Antibody Fv variants against a Rhizobiaceae DUF1488 domain-containing protein

The target is a DUF1488 domain-containing protein from Rhizobiaceae: MPAIGAIWRAEIDAVEFHVDSGYRFVVHRNVFRTLRGSPAAGDICVAFAEAHGEAFLAAAQARIASDGSETTRAFHLNSRQVRRAMTGTSNRTAILREPGPR

The starting Fv, with its heavy (HC) and light (LC) chains each numbered sequentially: VH: QVQLVQSGAEVKKPGASVKVSCKASGYTFTSYDLNWMRQAPGQGLEWMGWIVPELRVTKYADKFQGRVTFTLDTSISTAYMELSRLRSDDTAVYYCARGPNEDLDPRTYWGQGTLVTVSS VL: DVVMTQSPLSLPVTLGQPASISCRSSQSLQDSDGDNDLHWYLQKPGQSPQLLIYKASTRASGVPDRFSGSGSGTDFTLKISRVEAEDVGVYYCMQVFSAPYTFGQGTKLEIK

Folding the sequences together gives this model.
Amino acid sequence: MPAIGAIWRAEIDAVEFHVDSGYRFVVHRNVFRTLRGSPAAGDICVAFAEAHGEAFLAAAQARIASDGSETTRAFHLNSRQVRRAMTGTSNRTAILREPGPR
Amino acid sequence: QVQLVQSGAEVKKPGASVKVSCKASGYTFTSYDLNWMRQAPGQGLEWMGWIVPELRVTKYADKFQGRVTFTLDTSISTAYMELSRLRSDDTAVYYCARGPNEDLDPRTYWGQGTLVTVSS
Amino acid sequence: DVVMTQSPLSLPVTLGQPASISCRSSQSLQDSDGDNDLHWYLQKPGQSPQLLIYKASTRASGVPDRFSGSGSGTDFTLKISRVEAEDVGVYYCMQVFSAPYTFGQGTKLEIK
Repeated sequence: MPAIGAIWRAEIDAVEFHVDSGYRFVVHRNVFRTLRGSPAAGDICVAFAEAHGEAFLAAAQARIASDGSETTRAFHLNSRQVRRAMTGTSNRTAILREPGPR
Repeated sequence: QVQLVQSGAEVKKPGASVKVSCKASGYTFTSYDLNWMRQAPGQGLEWMGWIVPELRVTKYADKFQGRVTFTLDTSISTAYMELSRLRSDDTAVYYCARGPNEDLDPRTYWGQGTLVTVSS
Repeated sequence: DVVMTQSPLSLPVTLGQPASISCRSSQSLQDSDGDNDLHWYLQKPGQSPQLLIYKASTRASGVPDRFSGSGSGTDFTLKISRVEAEDVGVYYCMQVFSAPYTFGQGTKLEIK
């Protein structure tokens, strides 16, 4: 899985990454603390996002599909959105490889 | 029941390396982060870095970057800290410490400490 | 790096009297949840540090309620309502907001 290009934005206390050339996603430190249960320094947040890059991209693409537009190009992800993409039946991986009528 | 048991005291010459072990018991090793600290005689605590077993990533404080390596052997629930090119000012008690996990156990636990003495 | 500054560095206290220790950080330790990523430790003579307070104000399990933490942002306080003999040792604040994690210099509490 190639890197999603996550960076730490200290001024907003969050990870930032981009999808395609036009969508900006922000994931606050508290999301990583919720997903991990453990303290999350910015470096840990970035490492977590890169280690789960498929899930973060899948969650982001779902937001773009439902809420994206010419004028809506910046989003936050919450822990539920990421956790859904991370769970054992990741429909996003199956959809990308061989999407069904689901 | 949670314990972190460290390896015994060591005496080293300048230029040598030391490897301190930290054996964990009483909890799921990969569910908690580990930190390494040191304390020179009569001085305060200094953070050396962390290792995140879940993600298999490490962070080292800048002053130790290039001289310190953290590793894990998850099959025996043991963490290691290796410090190379030792100097006399590396004489200290070295500690491993388990961080909290609020979903499981919010407490922290520290090993008993390992004295490393560096002298010519 | 976040610099942590404790005061006082030496704290002689009469048994049964209150004690107060200040910790200041060079930048805010408040995260986007509003939690303050600051912990207080006690190192009793000859022992490893033990956690007293986490997230600035939450007492660790088993810590007596005479210990309390308060503050937010850059200014934090540890209070002991009535000092007992077993409270002797060195108190450290530690920030875990941003690596490298850093400690205050320590406050040595002694019975006078």

All structures and effects on binding described here come from computation, and none has been measured in an experiment.

The first variant carries HC E54Y in CDR-H2, where the glutamate forms a salt bridge with target R36. The modelled interaction gets weaker, and the starting design remains the baseline. The variant cannot be placed reliably on the target, so the tyrosine's contacts are unknown. A neutral ring cannot supply the negative charge that pairs with the arginine, which is the likely cost.

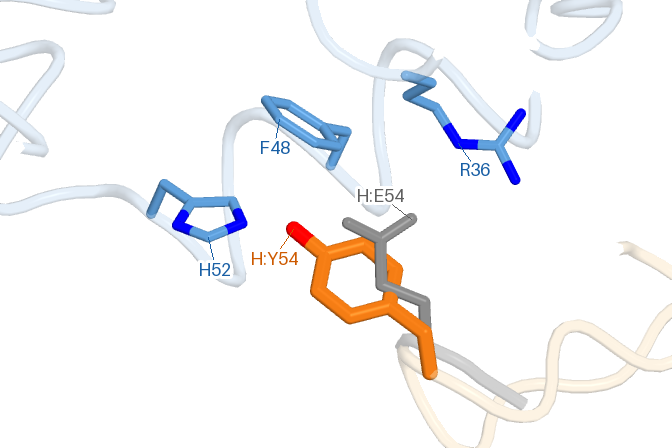
HC E54Y overlaid on the baseline pose near target R36, F48 and H52, with the old side chain gray, the new one orange and target residues blue. The close-ups each come from a single predicted structure, whose polar contacts are dashed; only those that persist from model to model count as bonds in the text.

The neighbouring HC L55 rests against A47 and F48 on a target helix. With HC L55D, the modelled interaction becomes much weaker, and leucine stays. No dependable binding geometry emerges. Aspartate is shorter and charged, so it probably gives up the hydrophobic contact while putting a carboxylate where it would be poorly solvated.

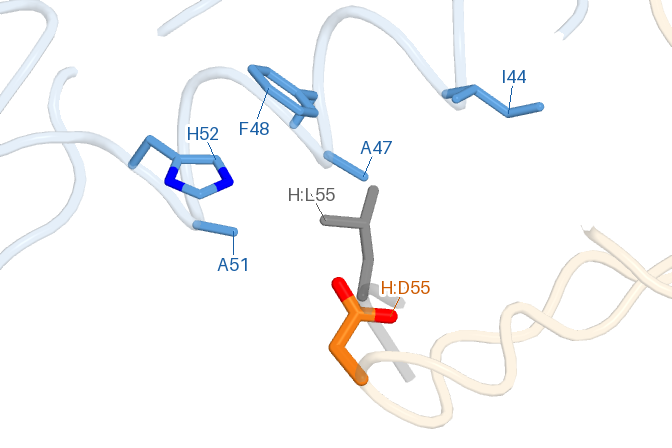
HC L55D overlaid on the baseline pose, with target I44, A47, F48, A51 and H52.

HC E102R reverses a charge in CDR-H3, at a residue whose backbone hydrogen bonds to the backbone of target G37. The result is a much weaker modelled interaction, and the replacement is dropped. How this variant would sit is uncertain. Arginine could in principle make the same backbone bond, so the side chain is the suspect: it may bring bulk and positive charge too near target R33.

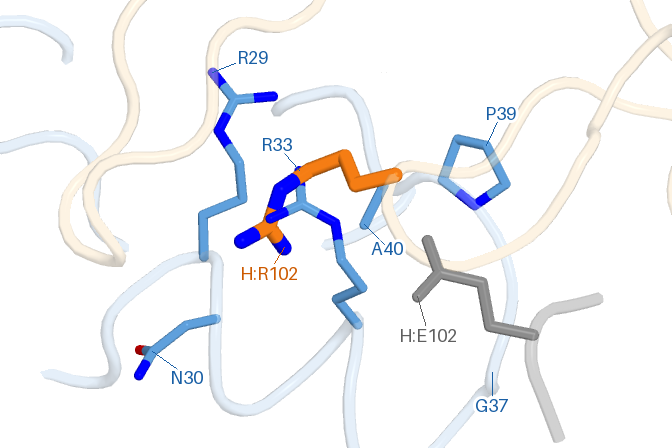
HC E102R overlaid on the baseline pose, with target R29, N30, R33, G37, P39 and A40.

In CDR-L1, LC D33N replaces an aspartate that lies against target N30 and hydrogen bonds to it. The modelled interaction gets stronger, and this variant becomes the baseline. Asparagine keeps the packing, although the hydrogen bond is absent from this model, so the contacts do not explain the gain. A neutral amide may simply be easier to bury beside target N30 than a carboxylate.

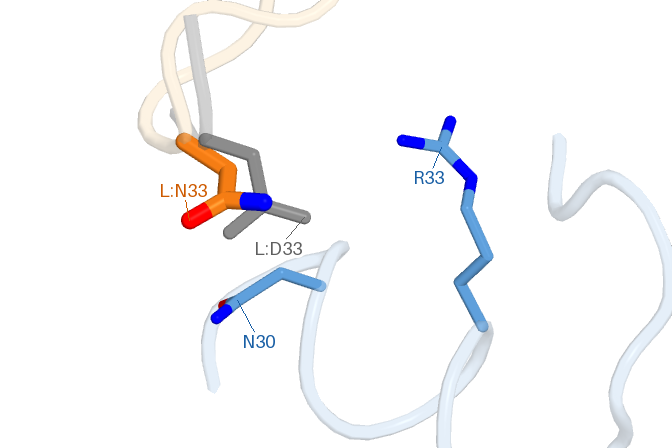
LC D33N beside target N30 and R33.

HC S31A removes a hydroxyl from CDR-H1, where the serine only grazes target S38. The modelled interaction is about the same, and the baseline keeps serine. Alanine makes the same marginal contact, which suggests that the hydroxyl contributes little at this edge of the site.

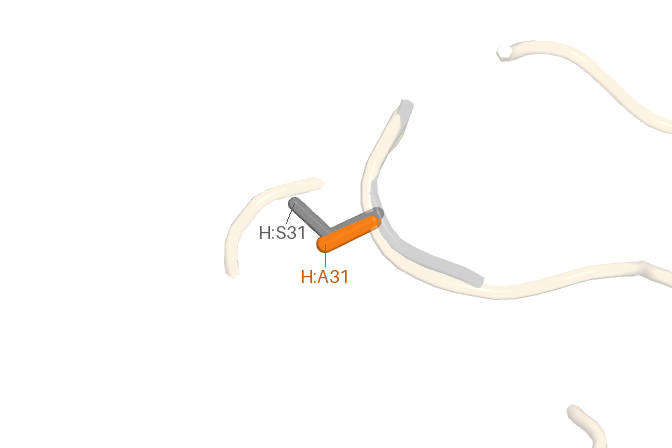
HC S31A, with no target residue close enough to be drawn.

HC N101, in CDR-H3, hydrogen bonds to the backbone of target R36 and sits against target G37. Under HC N101D the modelled interaction weakens sharply, so asparagine is retained. The new contacts cannot be read with any certainty. Aspartate has nearly the same shape but cannot donate a side-chain hydrogen bond, and its charge would probably be unwelcome beside the target's backbone carbonyls.

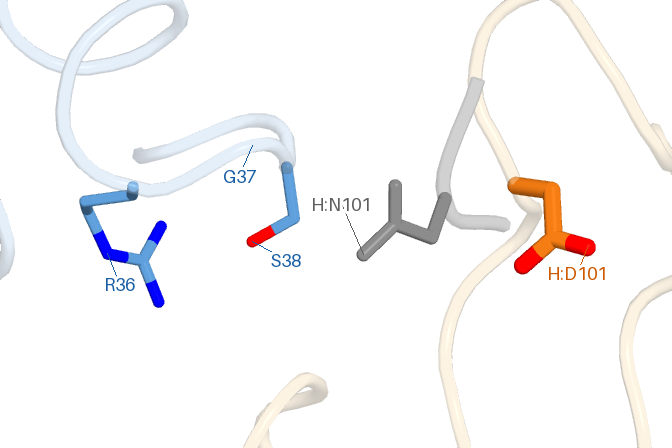
HC N101D with target R36, G37 and S38.

LC A99Y puts an aromatic ring into CDR-L3, in place of an alanine that lightly brushes target A41 and D43. This makes the modelled interaction much weaker and is not carried forward. The prediction yields no trustworthy arrangement of the complex. Crowding is a plausible cause, since a light contact from alanine does not mean there is room for tyrosine.

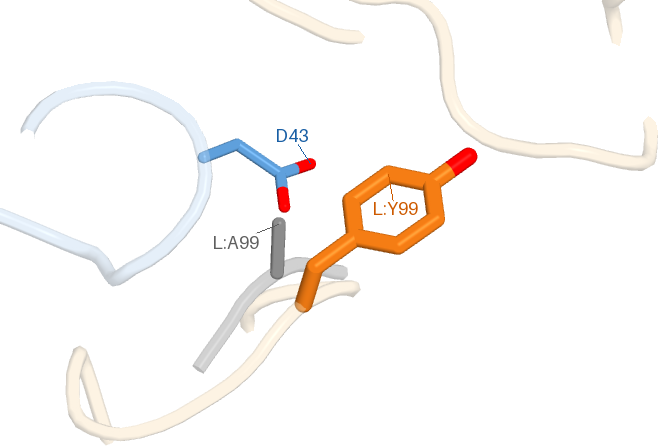
LC A99Y overlaid on the baseline pose near target D43.

HC L55F returns to the leucine that lies against target A47 and F48, this time with a hydrophobic replacement. The modelled interaction is far weaker, and the baseline is unchanged. Where the ring would settle is unresolved. Taken with the aspartate variant, this suggests that the site selects for leucine's size and branched shape as well as its nonpolar character.

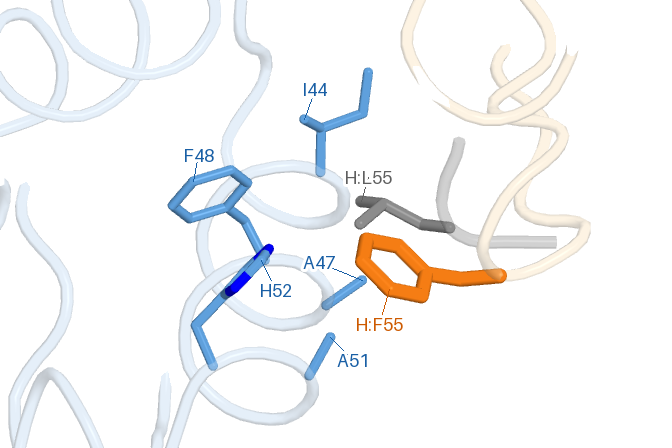
HC L55F with target I44, A47, F48, A51 and H52.

Also in CDR-H2, HC V52M lengthens a side chain that contacts target I44. A large weakening of the modelled interaction follows, and valine stays. There is no reliable structure to inspect, but methionine may need more space than the compact valine occupies, pushing the loop away from the target helix.

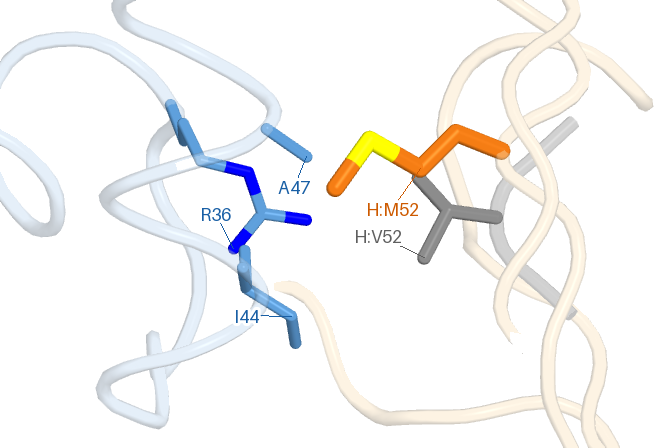
HC V52M with target R36, I44 and A47.

LC A99S adds a hydroxyl to the CDR-L3 alanine that just reaches target A41 and D43. The modelled interaction strengthens, and the baseline is now LC D33N/A99S. The serine forms a hydrogen bond to target D43. A small donor seems to turn a marginal contact into a useful polar one without demanding the space that tyrosine needs.

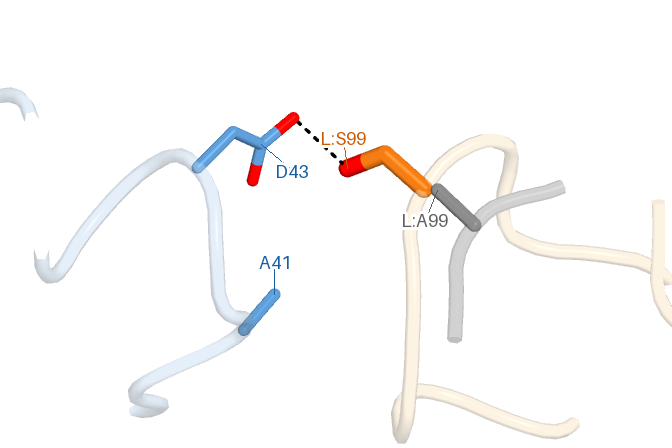
LC A99S beside target A41 and D43.

HC D103V exchanges an acid for a small hydrophobic residue in CDR-H3, where the aspartate makes only glancing contact with target T34, G37 and R97. Little changes in the modelled interaction, and the replacement is not adopted. Valine skims target G37 alone. Neither side chain engages the target closely, which probably accounts for the tolerance.

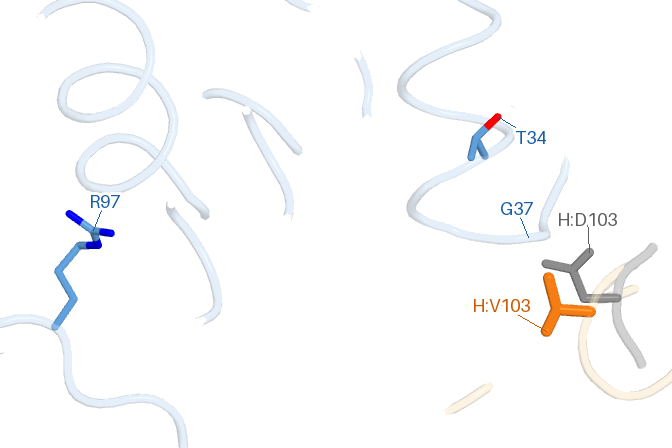
HC D103V with target T34, G37 and R97.

HC N101S shortens the CDR-H3 asparagine, which in the current baseline lies against target G37. The modelled interaction gets weaker, so asparagine stays. Serine hydrogen bonds to the backbone of target G37, while HC E102 gains a salt bridge with target R33 and HC D103 moves against target G37. These added contacts do not account for the loss. With aspartate also disfavored, the position appears to prefer the reach and neutral amide of asparagine.

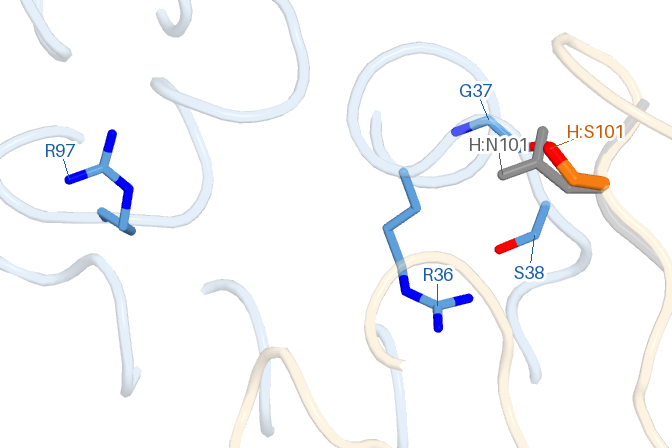
HC N101S with target R36, G37, S38 and R97.

In CDR-L3, LC F97 leans on target R29 and also hydrogen bonds to it through its own backbone. LC F97M gives a weaker modelled interaction and is set aside. Methionine preserves both kinds of contact, so any explanation is tentative. A flat, rigid ring may offer the arginine a better surface than a flexible thioether chain does.

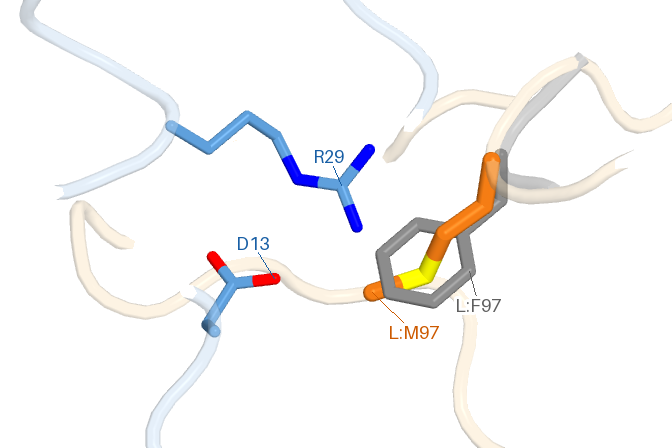
LC F97M beside target D13 and R29.

HC E102D keeps the charge but shortens the CDR-H3 residue whose backbone pairs with that of target G37. The modelled interaction holds roughly steady, and glutamate remains in the baseline. The backbone bond survives. Elsewhere, LC K55 comes close to the like-charged target R33, and LC S32 loses a backbone hydrogen bond to target D13. Set beside the arginine variant, this suggests that either acid fits, whereas a long cation does not.

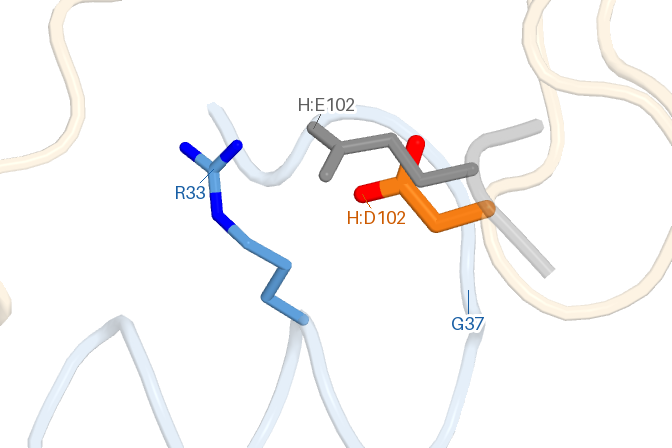
HC E102D with target R33 and G37.

HC V57I slightly enlarges a CDR-H2 valine that touches target A47. The modelled interaction is essentially unchanged, so the baseline keeps valine. Isoleucine makes the same contact, while LC Y101 no longer rests on target A41. The extra carbon appears to fit without adding anything useful.

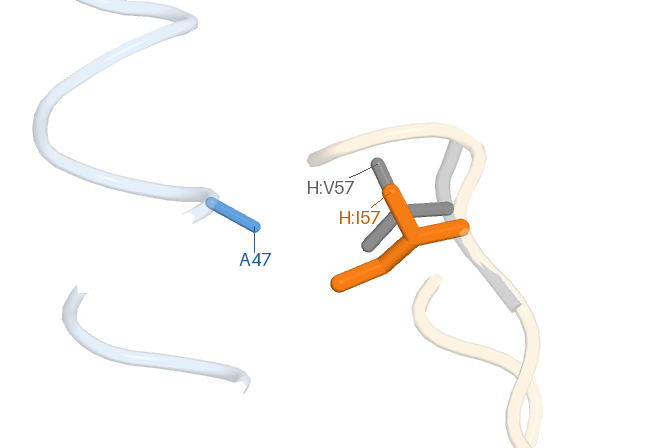
HC V57I beside target A47.

LC V96D introduces a charge into CDR-L3, at a valine that scarcely reaches target A41. The modelled interaction gets much stronger, and the replacement joins the baseline. Aspartate sits against target P39. Meanwhile LC K55 approaches the like-charged target R33, LC S32 loses its backbone hydrogen bond to target D13, and LC Y101 loses its packing against target A41. These changes do not explain so large a gain. Added negative charge may suit this arginine-rich face of the target, but no salt bridge to LC D96 is seen.

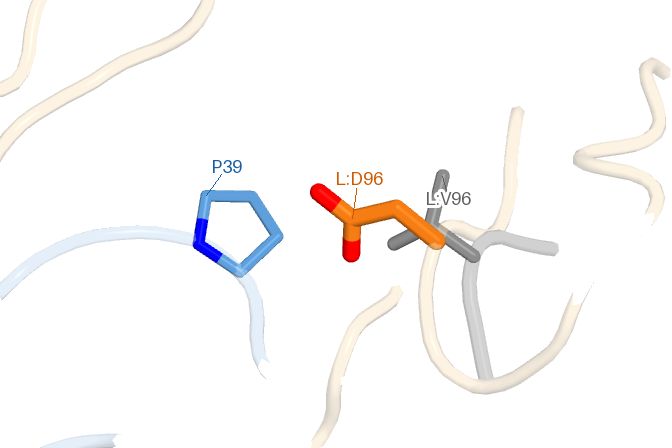
LC V96D beside target P39.

The best design overall is LC D33N/V96D/A99S, with the HC unchanged. Its interface is predicted with confidence, and its modelled interaction is much stronger than that of the starting design. Its sequence is: VH: QVQLVQSGAEVKKPGASVKVSCKASGYTFTSYDLNWMRQAPGQGLEWMGWIVPELRVTKYADKFQGRVTFTLDTSISTAYMELSRLRSDDTAVYYCARGPNEDLDPRTYWGQGTLVTVSS VL: DVVMTQSPLSLPVTLGQPASISCRSSQSLQDSNGDNDLHWYLQKPGQSPQLLIYKASTRASGVPDRFSGSGSGTDFTLKISRVEAEDVGVYYCMQDFSSPYTFGQGTKLEIK

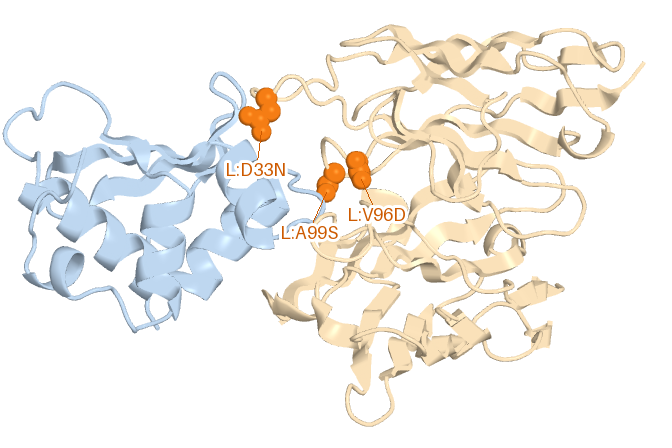
The whole final complex, with the target pale blue, the binder pale orange and the side chains of LC D33N/V96D/A99S as orange spheres.

The predictions favor a binder that meets the target's charges with complementary partners. In the final model, HC D33 and HC E54 pair with target R36, LC D37 with target R33, and HC K59 with target D43. Beside these, CDR-H2 covers a target helix, with HC W50 on target D43 and I44, HC L55 on target A47 and F48, and HC V57 on target A47. Leucine is preferred at HC 55 and valine at HC 52, while HC 57 accepts valine or isoleucine.

Along target residues R36 to P39, the favored contacts are largely hydrogen bonds involving backbone atoms, made by HC P100, N101 and E102. This stretch does best with asparagine at HC 101 and either acid at HC 102. On the LC, the predictions favor asparagine at 33, which both packs against and hydrogen bonds to target N30 in the final model, aspartate at 96 against target P39, phenylalanine at 97 against target R29, and a small hydroxyl at 99 for target D43.

The peripheral HC 31 and HC 103 tolerate the replacements tried but gain nothing from them. What the predictions argue against is removing the acid at HC 54, placing an acid at HC 55 or HC 101, shortening HC 101 to serine, putting arginine at HC 102, giving up the ring at LC 97, and fitting much bulkier side chains at HC 52, HC 55 or LC 99.